Our target is a bacterial protein annotated as ADP-ribosylation/crystallin J1, or possibly one domain of it.

Here is its sequence: METITCYRPTGQKELDLVEASGFKKWPPRLPEQPIFYPVTNEQYAFELTQWNVTDFGKGYVTRFEVNKAFMARYPLKTVGAKGHTEWWIPAEDLDELNENIVGKIEVIGYVE

We start from this 79-residue minibinder: MRVRIVDVRRVEINGRPMLAVELIYEDGGRAERRTVELPLKPESISRIDAWHALNRKYGPIDMEVFPELYRLAMEAYRR

Here is the predicted structure of the unmutated complex.
Amino acid sequence: METITCYRPTGQKELDLVEASGFKKWPPRLPEQPIFYPVTNEQYAFELTQWNVTDFGKGYVTRFEVNKAFMARYPLKTVGAKGHTEWWIPAEDLDELNENIVGKIEVIGYVE
Amino acid sequence: MRVRIVDVRRVEINGRPMLAVELIYEDGGRAERRTVELPLKPESISRIDAWHALNRKYGPIDMEVFPELYRLAMEAYRR
């Protein structure tokens, strides 16, 4: 099975929910947040999580693998500069994304 | 390349109040002006969520410029 490596900057509240799931699932999005935004690379995730330090005092970066066939449904989006690439996954698809995670969601770094 | 904010105006676009932020991009003696329209009320409670949402709704925003754009939007919203 081929996978795509995804990254996500996150804060303590979301990470607590991920931990409660056994590091298996991202929690549902809030009603005002219609899109889940995994990013394509570690450097971009670290740049973003610096803003969690500003907002919440600490930021994390996570890494997880998703079935390649599932991720192929979503085109890559380039924002900012080169290397600022991400997916725009509708919140209603998040349960299915969670079912397509291979292995566990890993915490690979933090900043404070 | 360098980018800086040169003007901020309240405007109305399609009946909705917005901020029009004028930017200058400078690269090797060349300068290009661009305007970015932002909602007066941010649609998110965090900078990361706002970054993603604004890029999705209003086109790509340079990460170098985003912190100042977010600050201006929050200040205008409070007014």
């Amino acid at each position: 099975m081929e996978t795509i490596t995804c990254y996500r900057p996150t804060g303590q509240k979301e990470l607590d929910l991920v931990e409660a799931s056994g590091f298996k699932k991202w929690p549902p999005r809030l009603p005002e947040q219609p899109i889940f935004y995994p990013v394509t690379n570690e450097q971009y995730a670290f740049e973003l999580t610096q803003w969690n330090v500003t907002d919440f005092g600490k930021g994390y970066v996570t890494r997880f693998e998703v079935n390649k066939a599932f991720m192929a449904r979503y085109p890559l989006k380039t924002v900012g500069a080169k290397g600022h690439t991400e997916w725009w996954i509708p919140a209603e698809d998040l349960d299915e994304l969670n079912e397509n995670i291979v292995g566990k969601i890993e915490v690979i770094g933090y900043v404070e | 390349m360098r980018v800086r904010i040169v003007d901020v105006r309240r405007v109305e676009i399609n009946g909705r109040p917005m901020l029009a932020v004028e930017l200058i991009y400078e690269d090797g003696g060349r300068a290009e002006r661009r305007t970015v329209e932002l909602p007066l009320k941010p649609e998110s409670i965090s900078r990361i969520d706002a970054w993603h949402a604004l890029n999705r709704k209003y086109g790509p925003i340079d990460m170098e410029v985003f912190p100042e754009l977010y600050r201006l939007a929050m200040e205008a919203y409070r007014r």

The target's site has a hydrophobic patch formed by P9, Y44, L48 and W51. Around it lie loops bearing I35, Y37 and V79, and the charged residues R29, D55 and E86. Every structure and outcome here reflects a computer model's picture of the interface, with nothing measured at the bench.

Swaps are always in the binder, and each mutant is compared with the parent, the best design so far.

## Mutant 1

We begin with S46->K/I48->Y. Loop residue S46 rests on target F56, while I48, in the first helix, meets target P9, L48 and W51. The result is a far poorer predicted binder, with no reliable placement on the target. Both side chains grow, so crowding is plausible, but either could be responsible.

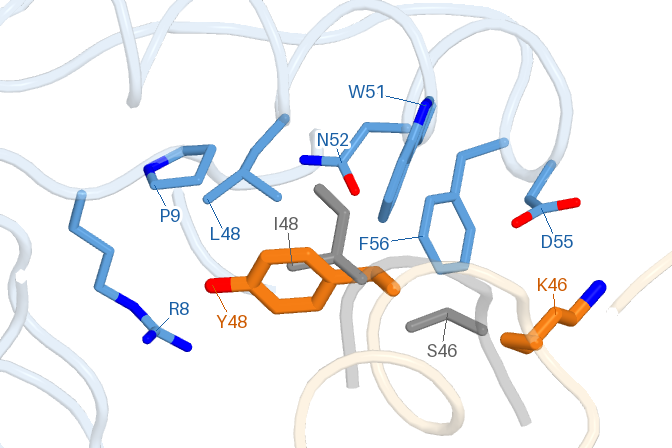
S46->K/I48->Y near target P9, L48, W51 and F56, with old side chains gray, new ones orange and target residues blue. Here and below, any dashes link polar atoms that lie close in one sampled model; the text goes by what most predictions agree on, which may be fewer bonds.

## Mutant 2

Next comes R47->K/I61->S. In the first helix, R47 lies against target W51 and T54 and makes a salt bridge and backbone hydrogen bond with D55. Loop residue I61 grazes target G80. This is a much poorer predicted binder, and its position is uncertain. Lysine keeps the charge, so arginine's broad, flat tip may matter, though losing isoleucine could also contribute.

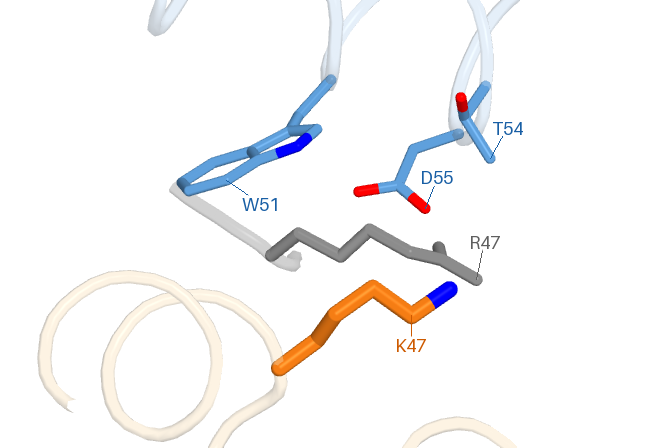
R47->K laid onto the parent's pose, beside target W51, T54 and D55.

## Mutant 3

W51->N/N55->I changes two first-helix residues. The binder's W51 hydrogen-bonds to target Y44 and contacts target L48, W51 and G80, while N55 touches target V79. We get a far poorer predicted binder without a convincing fit. Removing the large ring probably leaves hydrophobic surface uncovered.

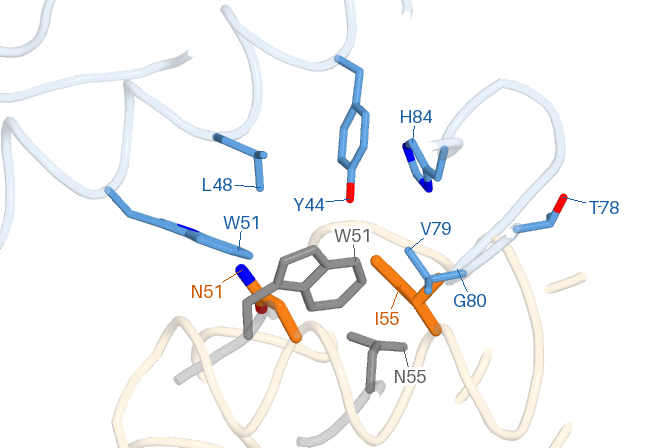
W51->N/N55->I laid onto the parent's pose, near target Y44, L48, W51 and V79.

## Mutant 4

In I48->M/M63->H, both positions face the hydrophobic patch: I48 on target P9, L48 and W51, and second-helix M63 on target Y44, E47, W51 and H84. The pair makes a much poorer predicted binder, with no dependable arrangement. A polar ring may substitute badly for flexible methionine, or isoleucine's branched shape may be missed.

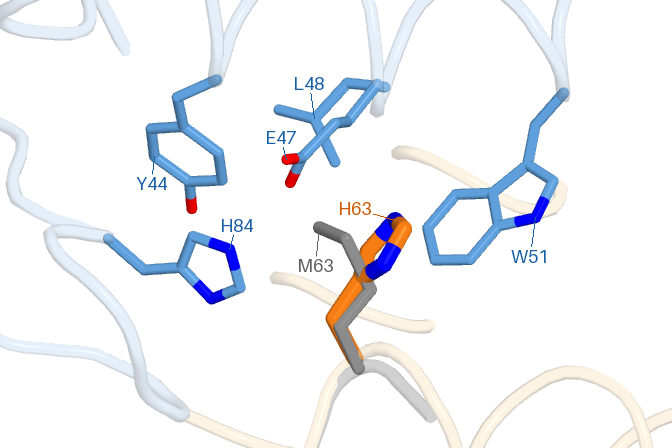
M63->H among target Y44, E47, L48, W51 and H84.

## Mutant 5

Now take R56->I/F66->L. First-helix R56 lies along target I35 and W88 and hydrogen-bonds to Y37; second-helix F66 meets target W51. As a predicted binder, this mutant is far poorer, and its contacts cannot be trusted. The shorter side chains perhaps fail to reach their partners.

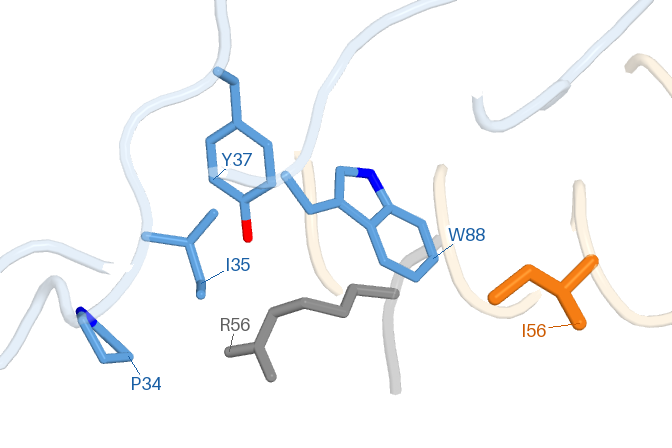
R56->I laid onto the parent's pose, beside target I35, Y37 and W88.

## Mutant 6

I48->Y/N55->Y places tyrosines where I48 meets the hydrophobic patch and N55 meets target V79. It gives a much poorer predicted binder that finds no clear seat. Two added rings may be too bulky for this helix face.

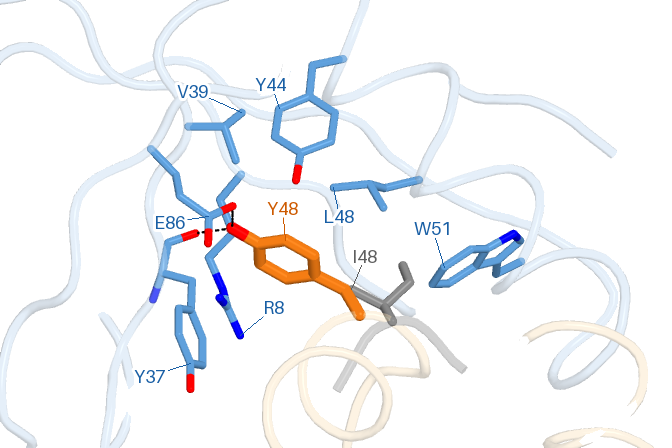
I48->Y near target Y37, Y44, L48 and W51.

## Mutant 7

M18->F/N55->A pairs a second-strand residue, which has no lasting target contact, with the asparagine on target V79. This is a better predicted binder, and both swaps carry forward. A55 still touches V79, and binder I61 gains a backbone-to-backbone hydrogen bond with it. The small alanine may let that target loop approach. F18 makes no steady contact, though it could help indirectly.

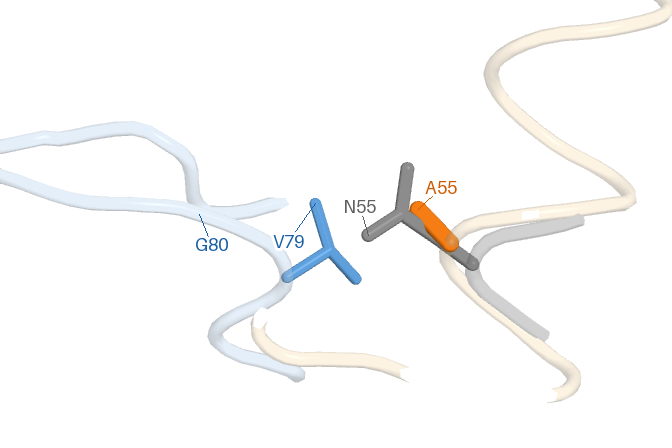
N55->A beside target V79 and G80.

## Mutant 8

On the new parent we try I48->H/F66->Y. I48 contacts target P9, L48 and W51, and F66 leans on the same tryptophan. The outcome is a far poorer predicted binder, without a trustworthy placement. Both swaps add polar groups, which may be costly to bury here.

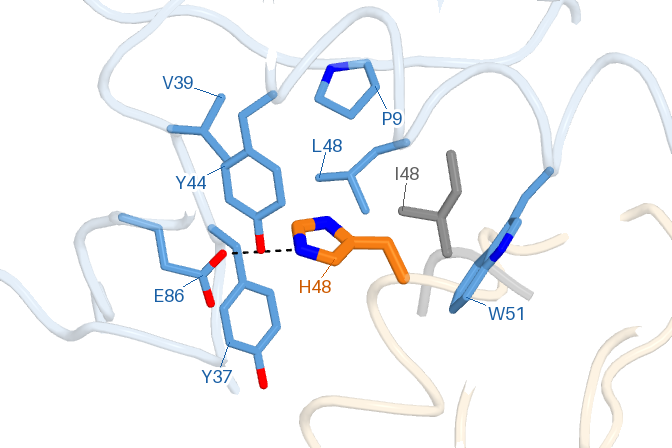
I48->H near target P9, Y37, L48 and W51.

## Mutant 9

With H52->D/G59->M, we replace a first-helix histidine that touches target Y37 and hydrogen-bonds to E86, and a loop glycine that brushes target V79. A much poorer predicted binder results, its orientation unresolved. Aspartate probably repels target E86, and the loop may also need glycine's flexibility.

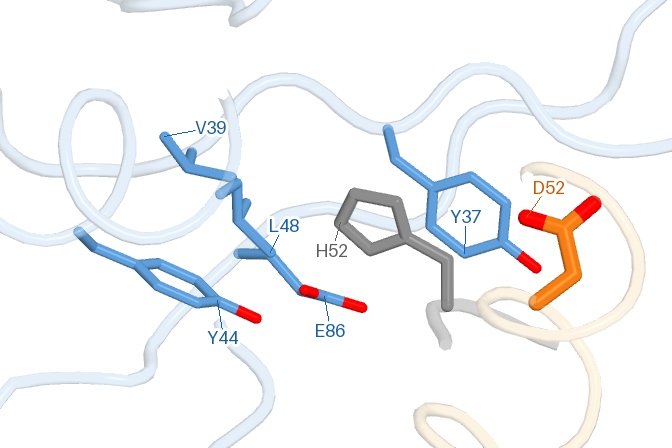
H52->D laid onto the parent's pose, near target Y37, Y44 and E86.

## Mutant 10

Consider W51->F/R56->M. In the parent, binder W51 hydrogen-bonds to target Y44 and covers target L48 and W51; R56 contacts target I35, Y37 and W88. The mutant is a far poorer predicted binder. Yet both replacements keep the packing, F51 also reaches target V79, and nearby binder residues gain contacts with target Y37 and L48. Phenylalanine's inability to donate a side-chain hydrogen bond may matter, as may the lost charge, but the contacts give no clear explanation.

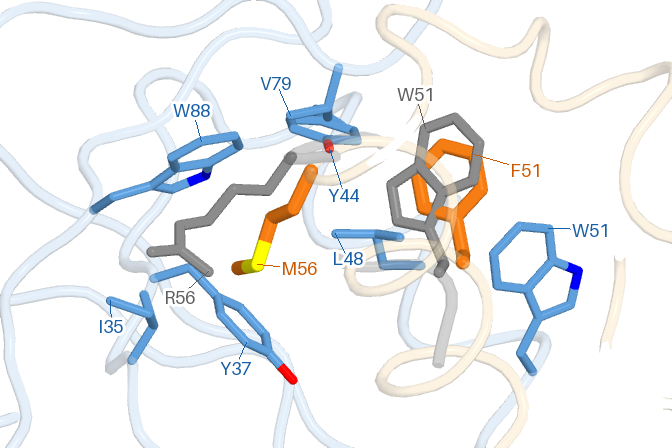
W51->F/R56->M among target I35, Y37, Y44, W51, V79 and W88.

## Mutant 11

H52->R/R56->I alters the histidine on target Y37 and E86, and the arginine on target I35, Y37 and W88. Together they yield a much poorer predicted binder. R52 forms a salt bridge with target E86, but I56 misses target Y37, and binder W51 trades target L48 for G80. The new charge pair apparently cannot offset the altered packing.

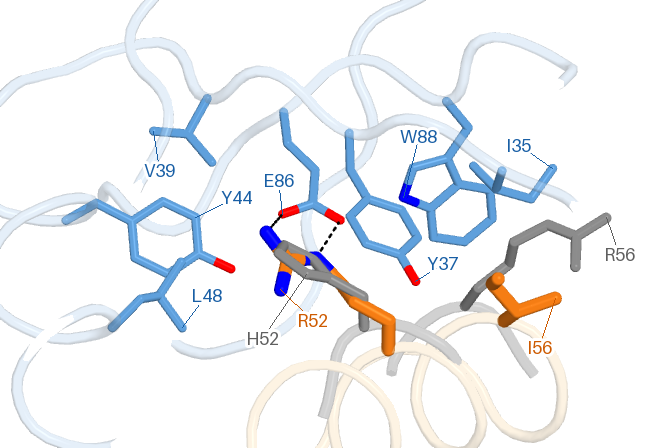
H52->R/R56->I near target I35, Y37, E86 and W88.

## Mutant 12

In D49->L/H52->N, the original first-helix D49 has a salt bridge to target R29 and a hydrogen bond to Q33, while H52 engages target Y37 and E86. This predicted binder is far poorer and cannot be placed reliably. Leucine's side chain can form neither polar link, and asparagine may be too short to replace histidine.

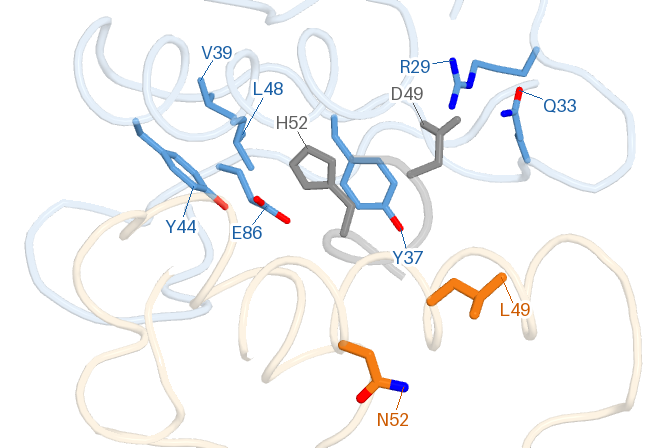
D49->L/H52->N laid onto the parent's pose, near target R29, Q33, Y37 and E86.

## Mutant 13

W51->Y/P67->D involves both helices. Binder W51 hydrogen-bonds to target Y44 and touches target L48 and W51; P67 rests on that target tryptophan. We obtain a better predicted binder and keep both swaps.

Y51 retains the packing and hydrogen-bonds to the backbone of target V79, while D67 hydrogen-bonds to target W51. Binder N14 and R16 also engage target E32, although S46 leaves target F56 and R47 loses some contacts. Adding hydrogen bonds around preserved aromatic packing probably helps, but neither swap can be credited alone.

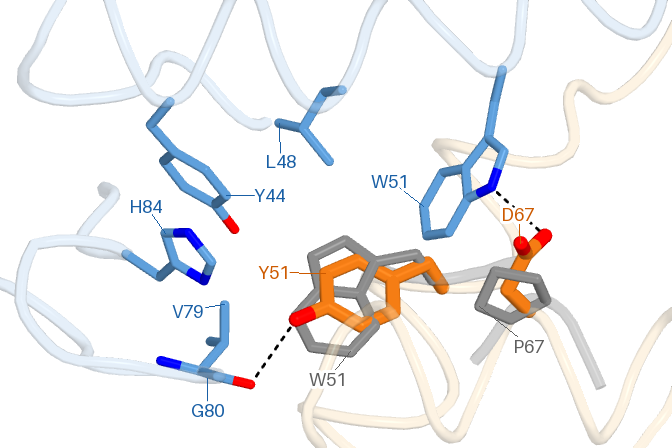
W51->Y/P67->D near target Y44, L48, W51 and V79.

## Mutant 14

L23->F/K41->E changes a second-strand residue and a loop residue, neither in consistent contact with the target. The mutant proves a better predicted binder and becomes the parent. Neither new side chain makes steady contact, so direct interactions do not explain the gain. An effect on the binder's fold or overall charge is possible.

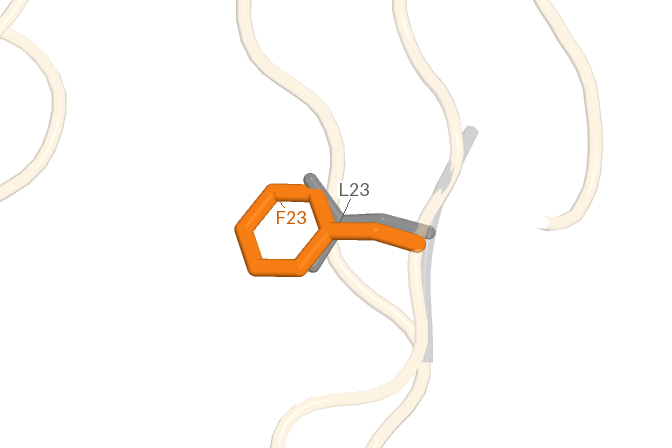
L23->F, with no target residue close enough to draw.

## Mutant 15

We turn to E43->L/R47->K. Loop residue E43 skims target K13 and F56, and in this parent R47 has its original contacts with target W51, T54 and D55. Here we have a poorer predicted binder. K47 keeps only target W51, L43 just brushes target F56, and binder D49 loses its hydrogen bond to target Q33. As in mutant 2, positive charge alone seems insufficient at position 47, though lysine is never tested alone.

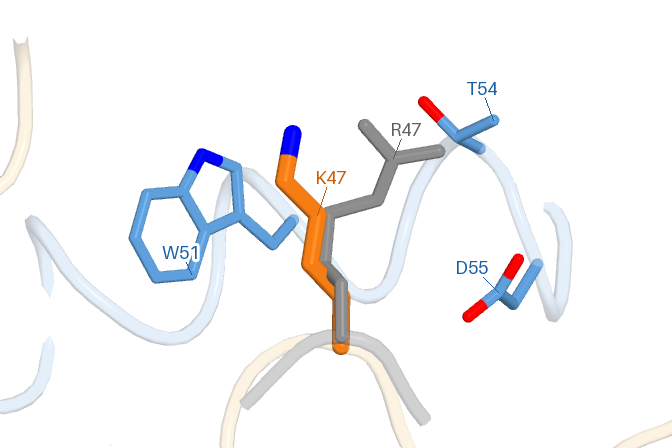
R47->K beside target W51, T54 and D55.

## Mutant 16

I48->Y/D49->N changes neighbors: I48 on target P9, L48 and W51, and D49 linked to target R29 and Q33. Compared with the parent, it is a poorer predicted binder. Y48 keeps those partners and adds packing and a hydrogen bond to the backbone at target Y37, so tyrosine can fit. However, N49 merely touches target Q33, and binder P42, I45 and Y51 lose target F56, Q33 and L48, respectively. The missing salt bridge and disturbed packing likely outweigh the gains.

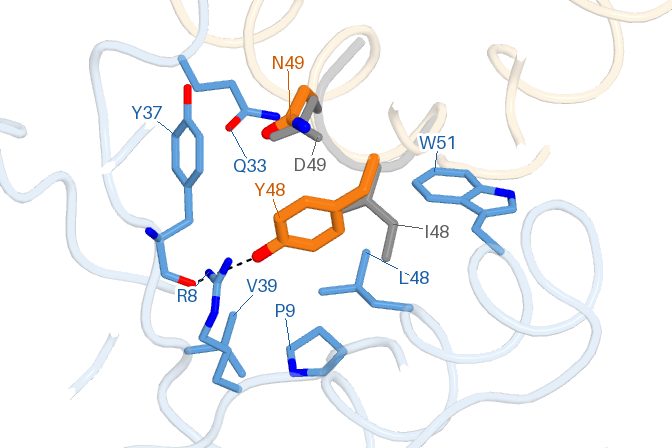
I48->Y/D49->N near target P9, Q33, Y37, L48 and W51.

## What this target wants

The best design is mutant 14, a far better predicted binder than the start. It carries M18->F/L23->F/K41->E/W51->Y/N55->A/P67->D.

Its sequence is: MRVRIVDVRRVEINGRPFLAVEFIYEDGGRAERRTVELPLEPESISRIDAYHALARKYGPIDMEVFDELYRLAMEAYRR

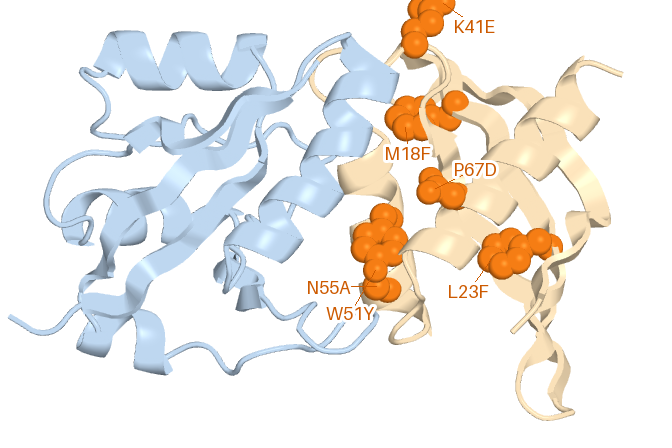
The final complex, with the target pale blue, the binder pale orange and side chains that differ from the start as orange spheres.

The predictions favor a binder that surrounds target W51 with hydrophobic side chains: isoleucine at 48, methionine at 63 and phenylalanine at 66. They also favor a hydrogen-bonding aromatic at binder position 51, an acceptor such as aspartate at 67, and a small residue at 55, where target V79 approaches the binder's backbone.

Around that center, they favor keeping binder R47 with target D55, D49 with target R29 and Q33, H52 with target Y37 and E86, and R56 along target I35 and W88.

Because swaps come in pairs, these preferences remain inferences. The predictions argue against rings at 48, bulk at 55, and trading away established polar partners, even when the replacement looks conservative or adds contacts of its own.